Side-chain edits in a minibinder against a NusA-like factor

The target was a NusA-like transcription termination signal-binding factor from Candidatus Thermoplasmatota, possibly a single domain of the full protein. Its binding site comprised an N-terminal loop, the following helix and a nearby strand. All structures and binding outcomes were computed, and none was measured in the laboratory.

Target sequence: MLNLVKRTITEEDLTYINYFETLFGSEVLSFHKDPERNLIVYVLKPGEARRIVLFRKKLLDKLKRLLKKNVLLLEYNPDLEQFILNIFFQIKVKKVSIENGKNGYRITVYVDPLQKGKAIGRDARNIKLAKEILSAYHNVESLVIV

Starting binder sequence: GFRRFLNITEEEFWPLHRQWSAVIREARREIRAAGSEEEKEAIRARAAERFREIAAARGRTPEFADYMFEFYFRVGRLQ

Modelled complex:
């Protein structure tokens, strides 16, 4: 079940979603873009990203060339903390704090001080994308890196 | 106009996508098993009608359904 703000799907988005599902036979749970990084993010069922990277790498490379995009595969998890860890897989996360706020979860991700800039990303792009992804599944009031 | 049909919200899109994708998968299986071009065309026509029924249930026009059917069916040919 998706809990999305009323974001519009374009013809281009249809292409990205349908090409992926047709090539891999995998269900796309949600789809996200970061145009500044020429990046497409597919959120998949648990285990599907690992399967594709391990057994379908040539097809994934073909998809990247066909779309002329960087592609990131993430795995959904019904455990919110684990889903957060999946999203921040390139960062050494020390701790995740999840609190209930009035308008949704208040999430704090504690990282090595040396990786804080990487976790936030240029112009806060990485943390904004992370919040967008989480917000597709949960009401998220805030997401901060400490 | 035409661009409004193409800018469906994600909330509206994903339910349609799930149903339409299932229709296309079934149609492809049937076409692979078909023995004639006449049978293949009949399969396509039924799938297109199912697209229209699914769209109508959600207040969308048959023109929108036909556009999306062509898109979904054409993408499948790339495989």
């Amino acid at each position: 079940m998706l809990n999305l703000v009323k974001r519009t799907i374009t013809e281009e988005d249809l292409t990205y979603i349908n090409y992926f599902e047709t090539l891999f036979g995998s269900e796309v749970l949600s789809f996200h873009k970061d145009p500044e990084r020429n990046l497409i993010v597919y959120v998949l069922k648990p285990g599907e990203a690992r399967r594709i990277v391990l057994f379908r790498k040539k097809l994934l490379d073909k998809l990247k060339r066909l779309l002329k995009k960087n592609v990131l595969l993430l795995e959904y998890n019904p455990d919110l903390e684990q889903f957060i860890l999946n999203i921040f897989f390139q960062i050494k996360v020390k701790k995740v704090s999840i609190e209930n706020g009035k308008n949704g979860y208040r999430i704090t991700v504690y990282v090595d001080p040396l990786q804080k800039g990487k976790a936030i990303g240029r112009d806060a792009r990485n943390i904004k994308l992370a919040k967008e992804i989480l917000s597709a599944y949960h009401n998220v009031e805030s997401l901060v890196i400490v | 106009g035409f661009r409004r049909f193409l800018n469906i919200t994600e909330e509206e899109f994903w339910p349609l996508h799930r149903q339409w994708s299932a229709v296309i998968r079934e149609a492809r299986r049937e076409i692979r098993a078909a023995g004639s071009e006449e049978e293949k065309e009949a399969i396509r026509a039924r799938a297109a009608e199912r697209f229209r029924e699914i769209a109508a249930a959600r207040g969308r026009t048959p023109e929108f359904a036909d556009y999306m059917f062509e898109f979904y069916f054409r993408v499948g040919r790339l495989q």

The 79-residue minibinder initially met the target through its first and third helices and adjoining loops, with a backbone hydrogen bond joining binder Ile8 to target Ile9. Each mutant was made from, and compared with, the best design up to that point, termed the parent.

Phe13Asp gave a mutant predicted to bind far more loosely than the parent. Binder Phe13, in the first helix, had packed against target Ile9, Leu14 and Ile17, whereas the mutant could not be placed reliably on the target. Aspartate probably failed because it removed a large hydrophobic surface and put a charge among aliphatic side chains.

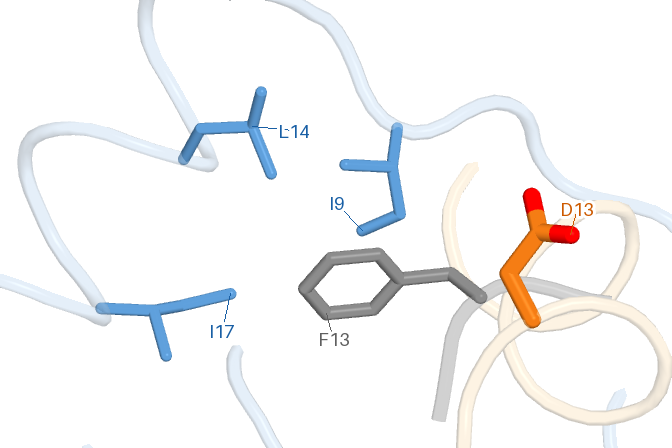
Phe13Asp laid onto the parent's pose beside target Ile9, Leu14 and Ile17, with the old side chain gray, the new one orange and target residues blue. In every panel, a dashed line is a polar contact in that particular model; some don't hold up in repeat predictions, and the text doesn't count them.

Val75Pro made for a better binder in the prediction. In the loop after the third helix, proline kept valine's contacts with target Asn18 and Tyr19 and also reached Thr22. Elsewhere, binder Arg28 gained a hydrogen bond to target Thr22, while binder Arg18 lost one to the backbone of target Val28. Proline restricts the backbone and may have held the loop in a favorable shape. This mutant became the parent.

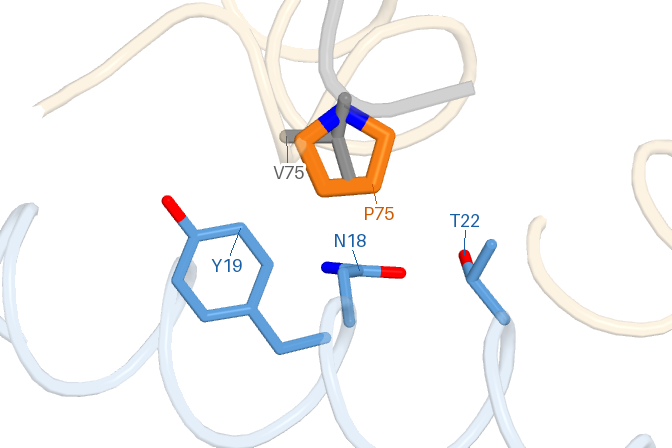
Val75Pro with target Asn18, Tyr19 and Thr22.

For Phe2Glu/His17Tyr, the computed result was much poorer binding. Binder Phe2, in the N-terminal loop, had rested against target Glu11, and binder His17, in the first helix, had hydrogen-bonded to target Glu21. No dependable binding arrangement emerged for the mutant. Repulsion between the new glutamate and target Glu11 was plausible, as was a poor fit of the longer tyrosine, but the two edits were not separated.

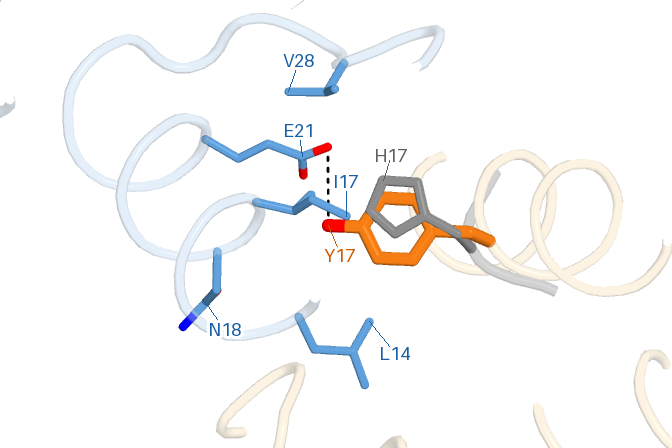
His17Tyr with target Leu14, Ile17, Asn18, Glu21 and Val28.

The Trp14Leu/Tyr67Phe mutant was modelled as a far looser binder than the parent. Binder Trp14, in the first helix, had covered target Leu4, Ile17 and the stretch from Val28 to Phe31. Binder Tyr67, in the third helix, had packed on and hydrogen-bonded to target Glu11. The mutant's position on the target was uncertain. Leucine offers much less surface than tryptophan and phenylalanine lacks the tyrosine hydroxyl, so either loss could have been responsible.

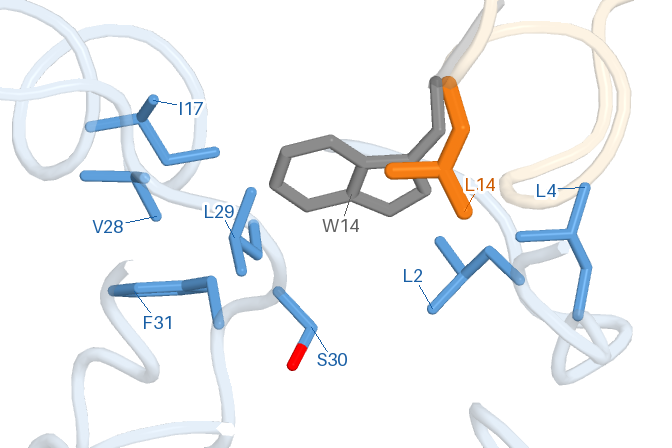
Trp14Leu laid onto the parent's pose beside target Leu2, Leu4, Ile17, Val28, Leu29, Ser30 and Phe31.

Against the target, His17Pro made for a much worse predicted binder. The histidine's hydrogen bond to target Glu21 was no longer possible, and no convincing complex was obtained. Proline also lacks the amide hydrogen needed within a helix, so distortion of the first helix may have mattered as much as the missing bond.

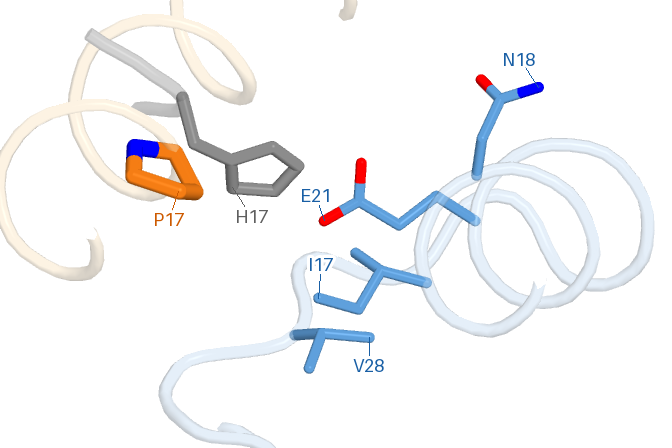
His17Pro with target Ile17, Asn18, Glu21 and Val28.

With Glu10Asp, predicted binding was essentially unaffected. Near the start of the first helix, the shorter aspartate kept the salt bridge and packing with target Arg7, but lost the backbone hydrogen bond to that residue and the contact with target Ile9. Retaining the charge pair may have been sufficient. The edit was not carried forward.

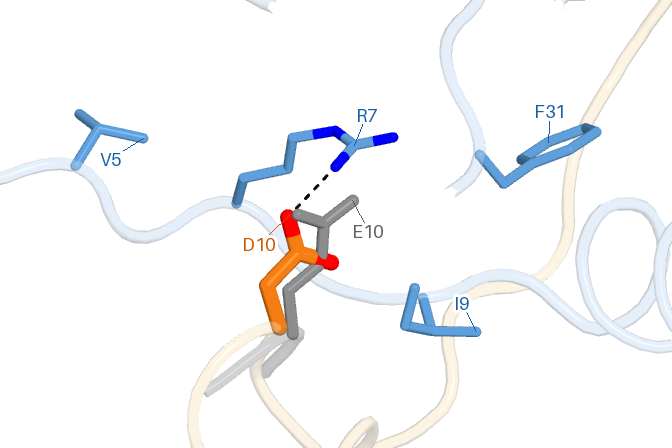
Glu10Asp with target Val5, Arg7, Ile9 and Phe31.

Tyr72Gln was predicted to bind far less tightly than the parent. Binder Tyr72, in the third helix, had packed against target Leu14 and Asn18, whereas glutamine only grazed target Asn18 and Glu21. Binder Pro75 also lost contact with target Asn18 and Thr22. The ring therefore appeared both to cover the target helix and to help seat the following binder loop, which a flexible polar side chain did poorly.

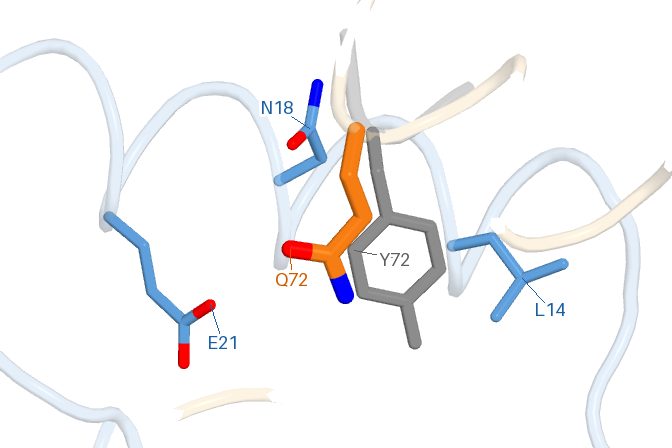
Tyr72Gln with target Leu14, Asn18 and Glu21.

Leu6Ala left the binder about as good as the parent in the calculation. Binder Leu6, in the N-terminal loop, had packed against target Ile9, Thr10, Glu11 and Leu14 and formed a backbone hydrogen bond with Ile9. Alanine made no persistent contact, which suggested that these interactions, although extensive, were dispensable. The parent was retained.

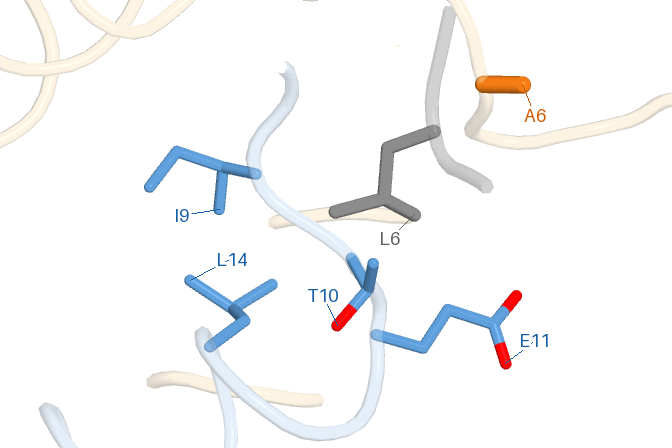
Leu6Ala with target Ile9, Thr10, Glu11 and Leu14.

The computed outcome of Arg74Lys/Arg77Leu was improved binding. Neither arginine, both in the binder's C-terminal loop, had touched the target consistently. Lys74 did not do so in this mutant either, but Leu77 packed against target Tyr19. A nonpolar side chain meeting that aromatic ring was the likelier source of the gain, although neither edit was tested alone. Both were carried into the new parent.

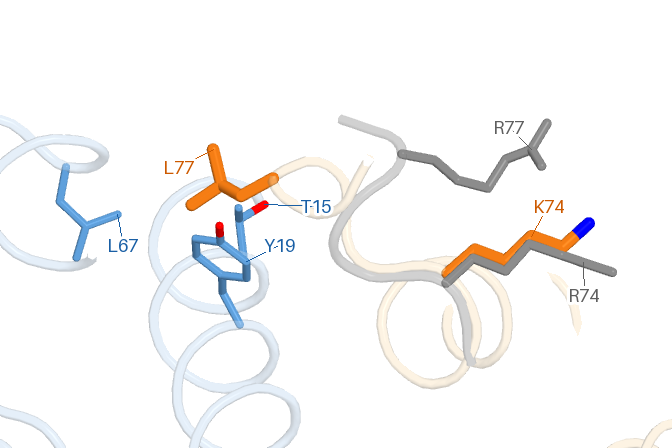
Arg74Lys/Arg77Leu with target Thr15, Tyr19 and Leu67, the old binder being laid onto the new pose.

Pro75Met produced a far looser binder than the parent, according to the prediction. Methionine packed against target Asn18 and Tyr19 just as proline had, so the local contacts did not explain the decline. Distant contacts shifted in both directions, with binder Glu10 losing its packing on target Arg7 and binder His17 gaining packing on target Ile17 and Glu21. Together with the earlier comparison against valine, this suggested that proline's value lay in shaping the loop.

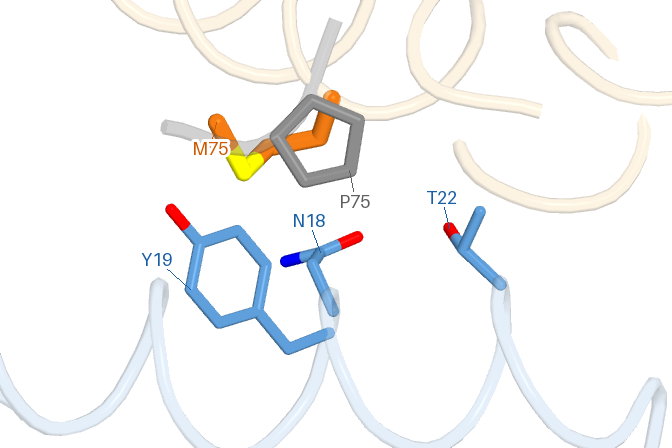
Pro75Met with target Asn18, Tyr19 and Thr22.

Arg28Tyr made for a better modelled binder. In the parent, this first-helix arginine had only brushed target Thr22, whereas tyrosine packed against it, presumably because a rigid ring offered the threonine a firmer surface. Binder Arg18 also formed a salt bridge with target Glu27 and hydrogen bonds to the backbone of target Val28 and Leu29, while binder Arg25 lost its salt bridge to that glutamate. The gain may thus have been partly indirect. This mutant became the parent.

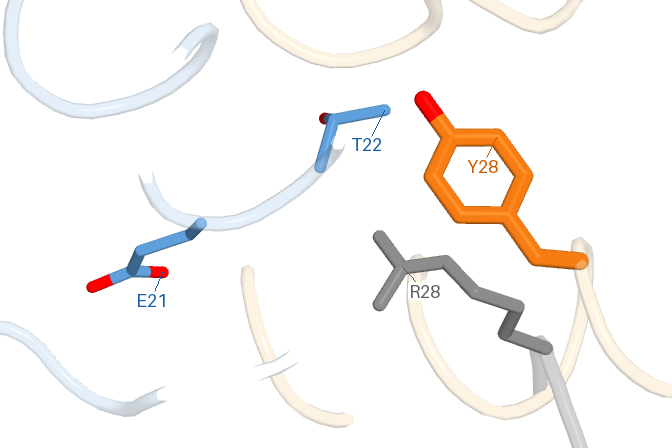
Arg28Tyr with target Glu21 and Thr22.

For Phe71Ile, the prediction was much poorer binding. At this third-helix position, isoleucine still contacted target Glu11 and Leu14, as phenylalanine had. However, binder Trp14 lost its packing on target Phe31, and binder Arg18 lost its hydrogen bond to the backbone of target Leu29. Replacing a flat ring with a smaller, branched side chain may have altered how the whole binder was seated.

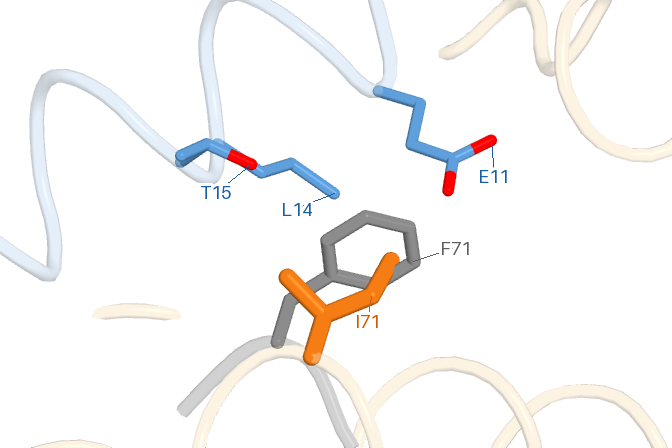
Phe71Ile with target Glu11, Leu14 and Thr15.

The Phe13Tyr/Glu38Ala mutant was expected to bind about as tightly as the parent. Binder Tyr13 preserved the packing on target Ile9, Leu14 and Ile17, and position 38, in the binder's second helix, had no stable target contact before or after. In contrast to aspartate, tyrosine kept the aromatic ring that this patch seemed to need. Neither edit was kept.

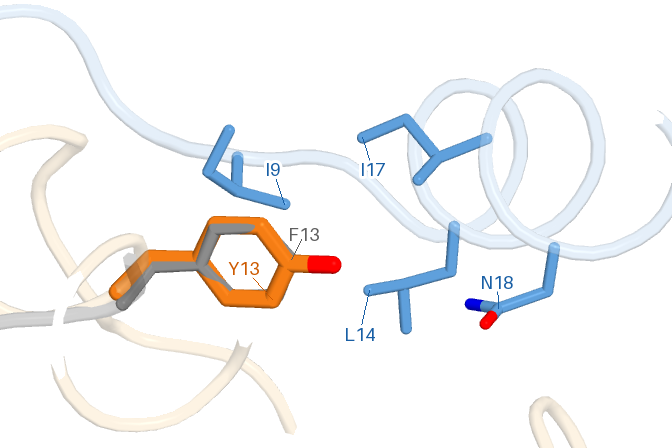
Phe13Tyr, from the Phe13Tyr/Glu38Ala mutant, with target Ile9, Leu14, Ile17 and Asn18.

Phe71Met made for a worse predicted binder. Methionine maintained contact with target Glu11 and Leu14, and the binder's N-terminal loop even gained backbone hydrogen bonds to target Ile9 and Glu11, so the contacts alone did not account for the result. The decline was smaller than with isoleucine, possibly because an unbranched chain adapted better to the space, but neither aliphatic residue matched the ring.

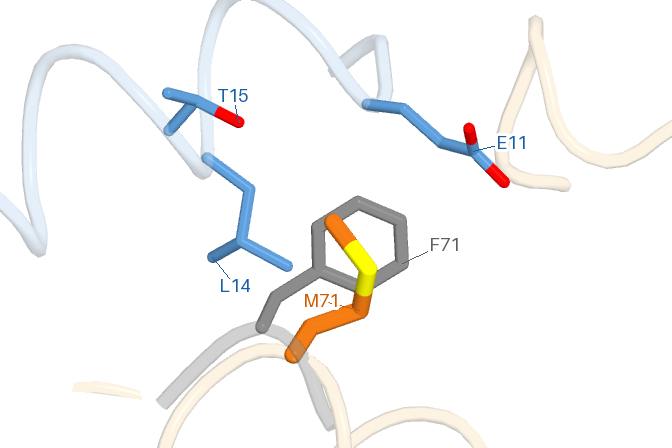
Phe71Met with target Glu11, Leu14 and Thr15.

With Phe13Tyr/Lys40Arg, computed binding was largely unaffected. Binder Tyr13 again packed on target Ile9, Leu14 and Ile17, while the second-helix position 40 made no lasting contact as either lysine or arginine. Binder Arg18 lost its hydrogen bond to the backbone of target Val28 at no evident cost. The added hydroxyl again appeared tolerated without being useful, and the parent stood.

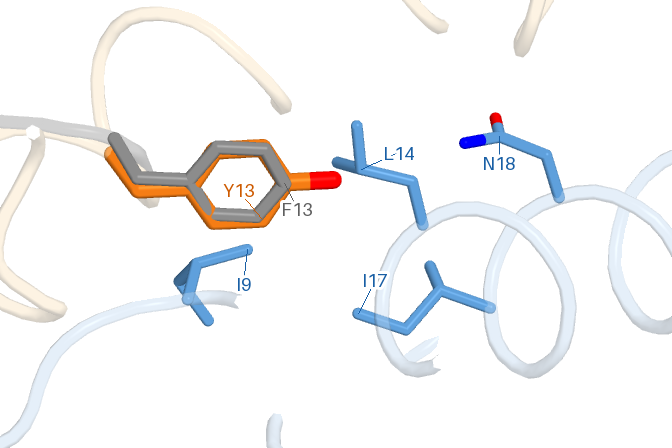
Phe13Tyr, from the Phe13Tyr/Lys40Arg mutant, with target Ile9, Leu14, Ile17 and Asn18.

Leu6Thr/Ser21Glu was modelled as binding far more loosely than the parent. Threonine gave up leucine's packing on target Ile9, Thr10, Glu11 and Leu14, making only marginal contact with target Thr8 and Ile9. In the first helix, binder Ser21 had hydrogen-bonded to target Glu21, and its replacement brought two negative charges together. Contacts with target Leu29 and Phe31 were also lost. Since alanine had been tolerated at binder position 6, repulsion was the more probable cause, though it was not isolated.

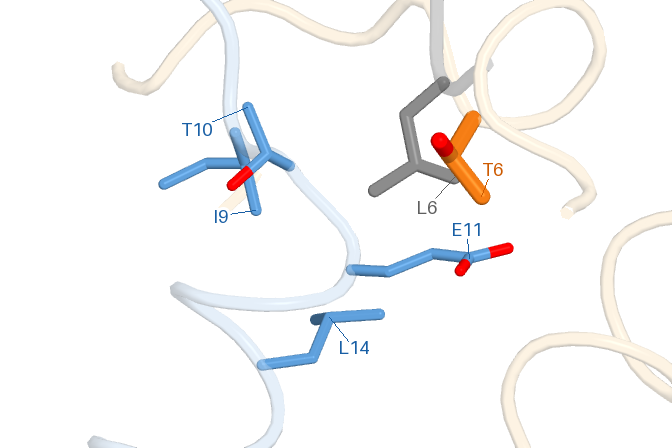
Leu6Thr with target Ile9, Thr10, Glu11 and Leu14.

Thr61Ser made for an essentially unchanged binder in the prediction. This position, in the loop before the third helix, had no regular contact with the target as either residue, consistent with a conservative exchange away from the interface having little effect. The edit was not adopted.

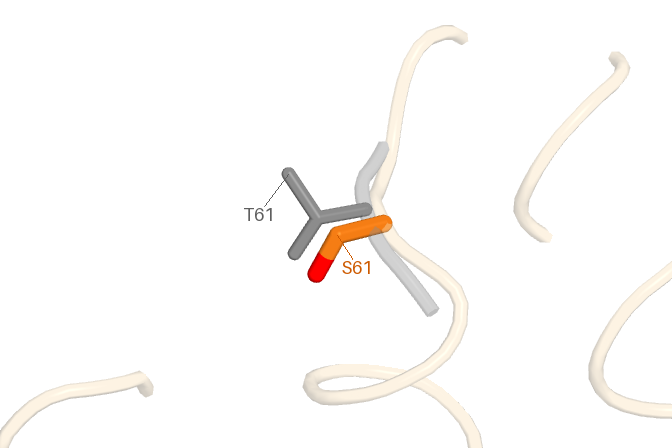
Thr61Ser, with no target residue close enough to be drawn.

The best design overall was Arg28Tyr/Arg74Lys/Val75Pro/Arg77Leu. It was predicted to bind far better than the starting binder, and its interface was modelled with confidence. In that complex, binder Lys74 packed on target Tyr19 and binder Leu77 on both Tyr19 and Thr22, while binder Pro75 no longer made steady target contact.

Final binder sequence: GFRRFLNITEEEFWPLHRQWSAVIREAYREIRAAGSEEEKEAIRARAAERFREIAAARGRTPEFADYMFEFYFKPGLLQ

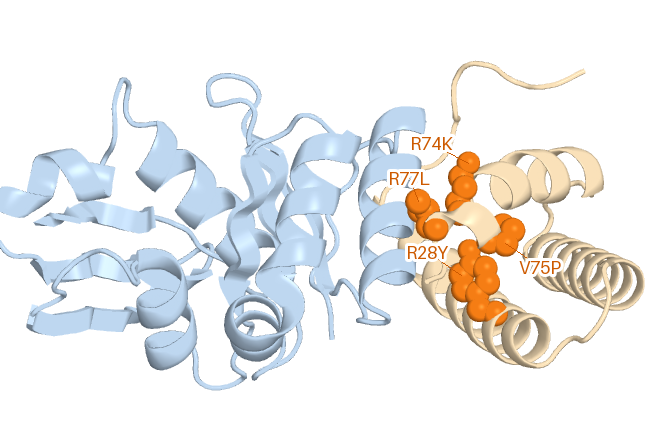
The final complex, with the target pale blue, the binder pale orange and side chains that differ from the start shown as orange spheres.

Overall, the predictions favored aromatic coverage of the target's hydrophobic patch and helix. This meant phenylalanine or tyrosine at binder position 13 against target Ile9, Leu14 and Ile17, phenylalanine at 71 against target Glu11 and Leu14, and tyrosine at 72 against target Asn18. Binder Trp14, against target Ile17, Ser30 and Phe31, and binder Tyr67, against target Glu11, also appeared worth keeping, although they were only changed together. At the edge of the site, the models preferred tyrosine at binder position 28, proline at 75 and leucine at 77, introduced with Lys74, around target Tyr19 and Thr22.

The favored polar arrangement placed hydrogen-bond donors, binder His17 and Ser21, opposite target Glu21, and an acidic residue at binder position 10 near target Arg7. Binder Arg18 paired with target Glu27 but was never varied. Alanine at binder position 6 and the edits at 38, 40 and 61 appeared tolerable. The predictions argued against a charge in the hydrophobic patch, proline at binder position 17, replacement of the rings at 71 and 72, methionine at 75 and, less directly, acidic side chains facing the target's glutamates.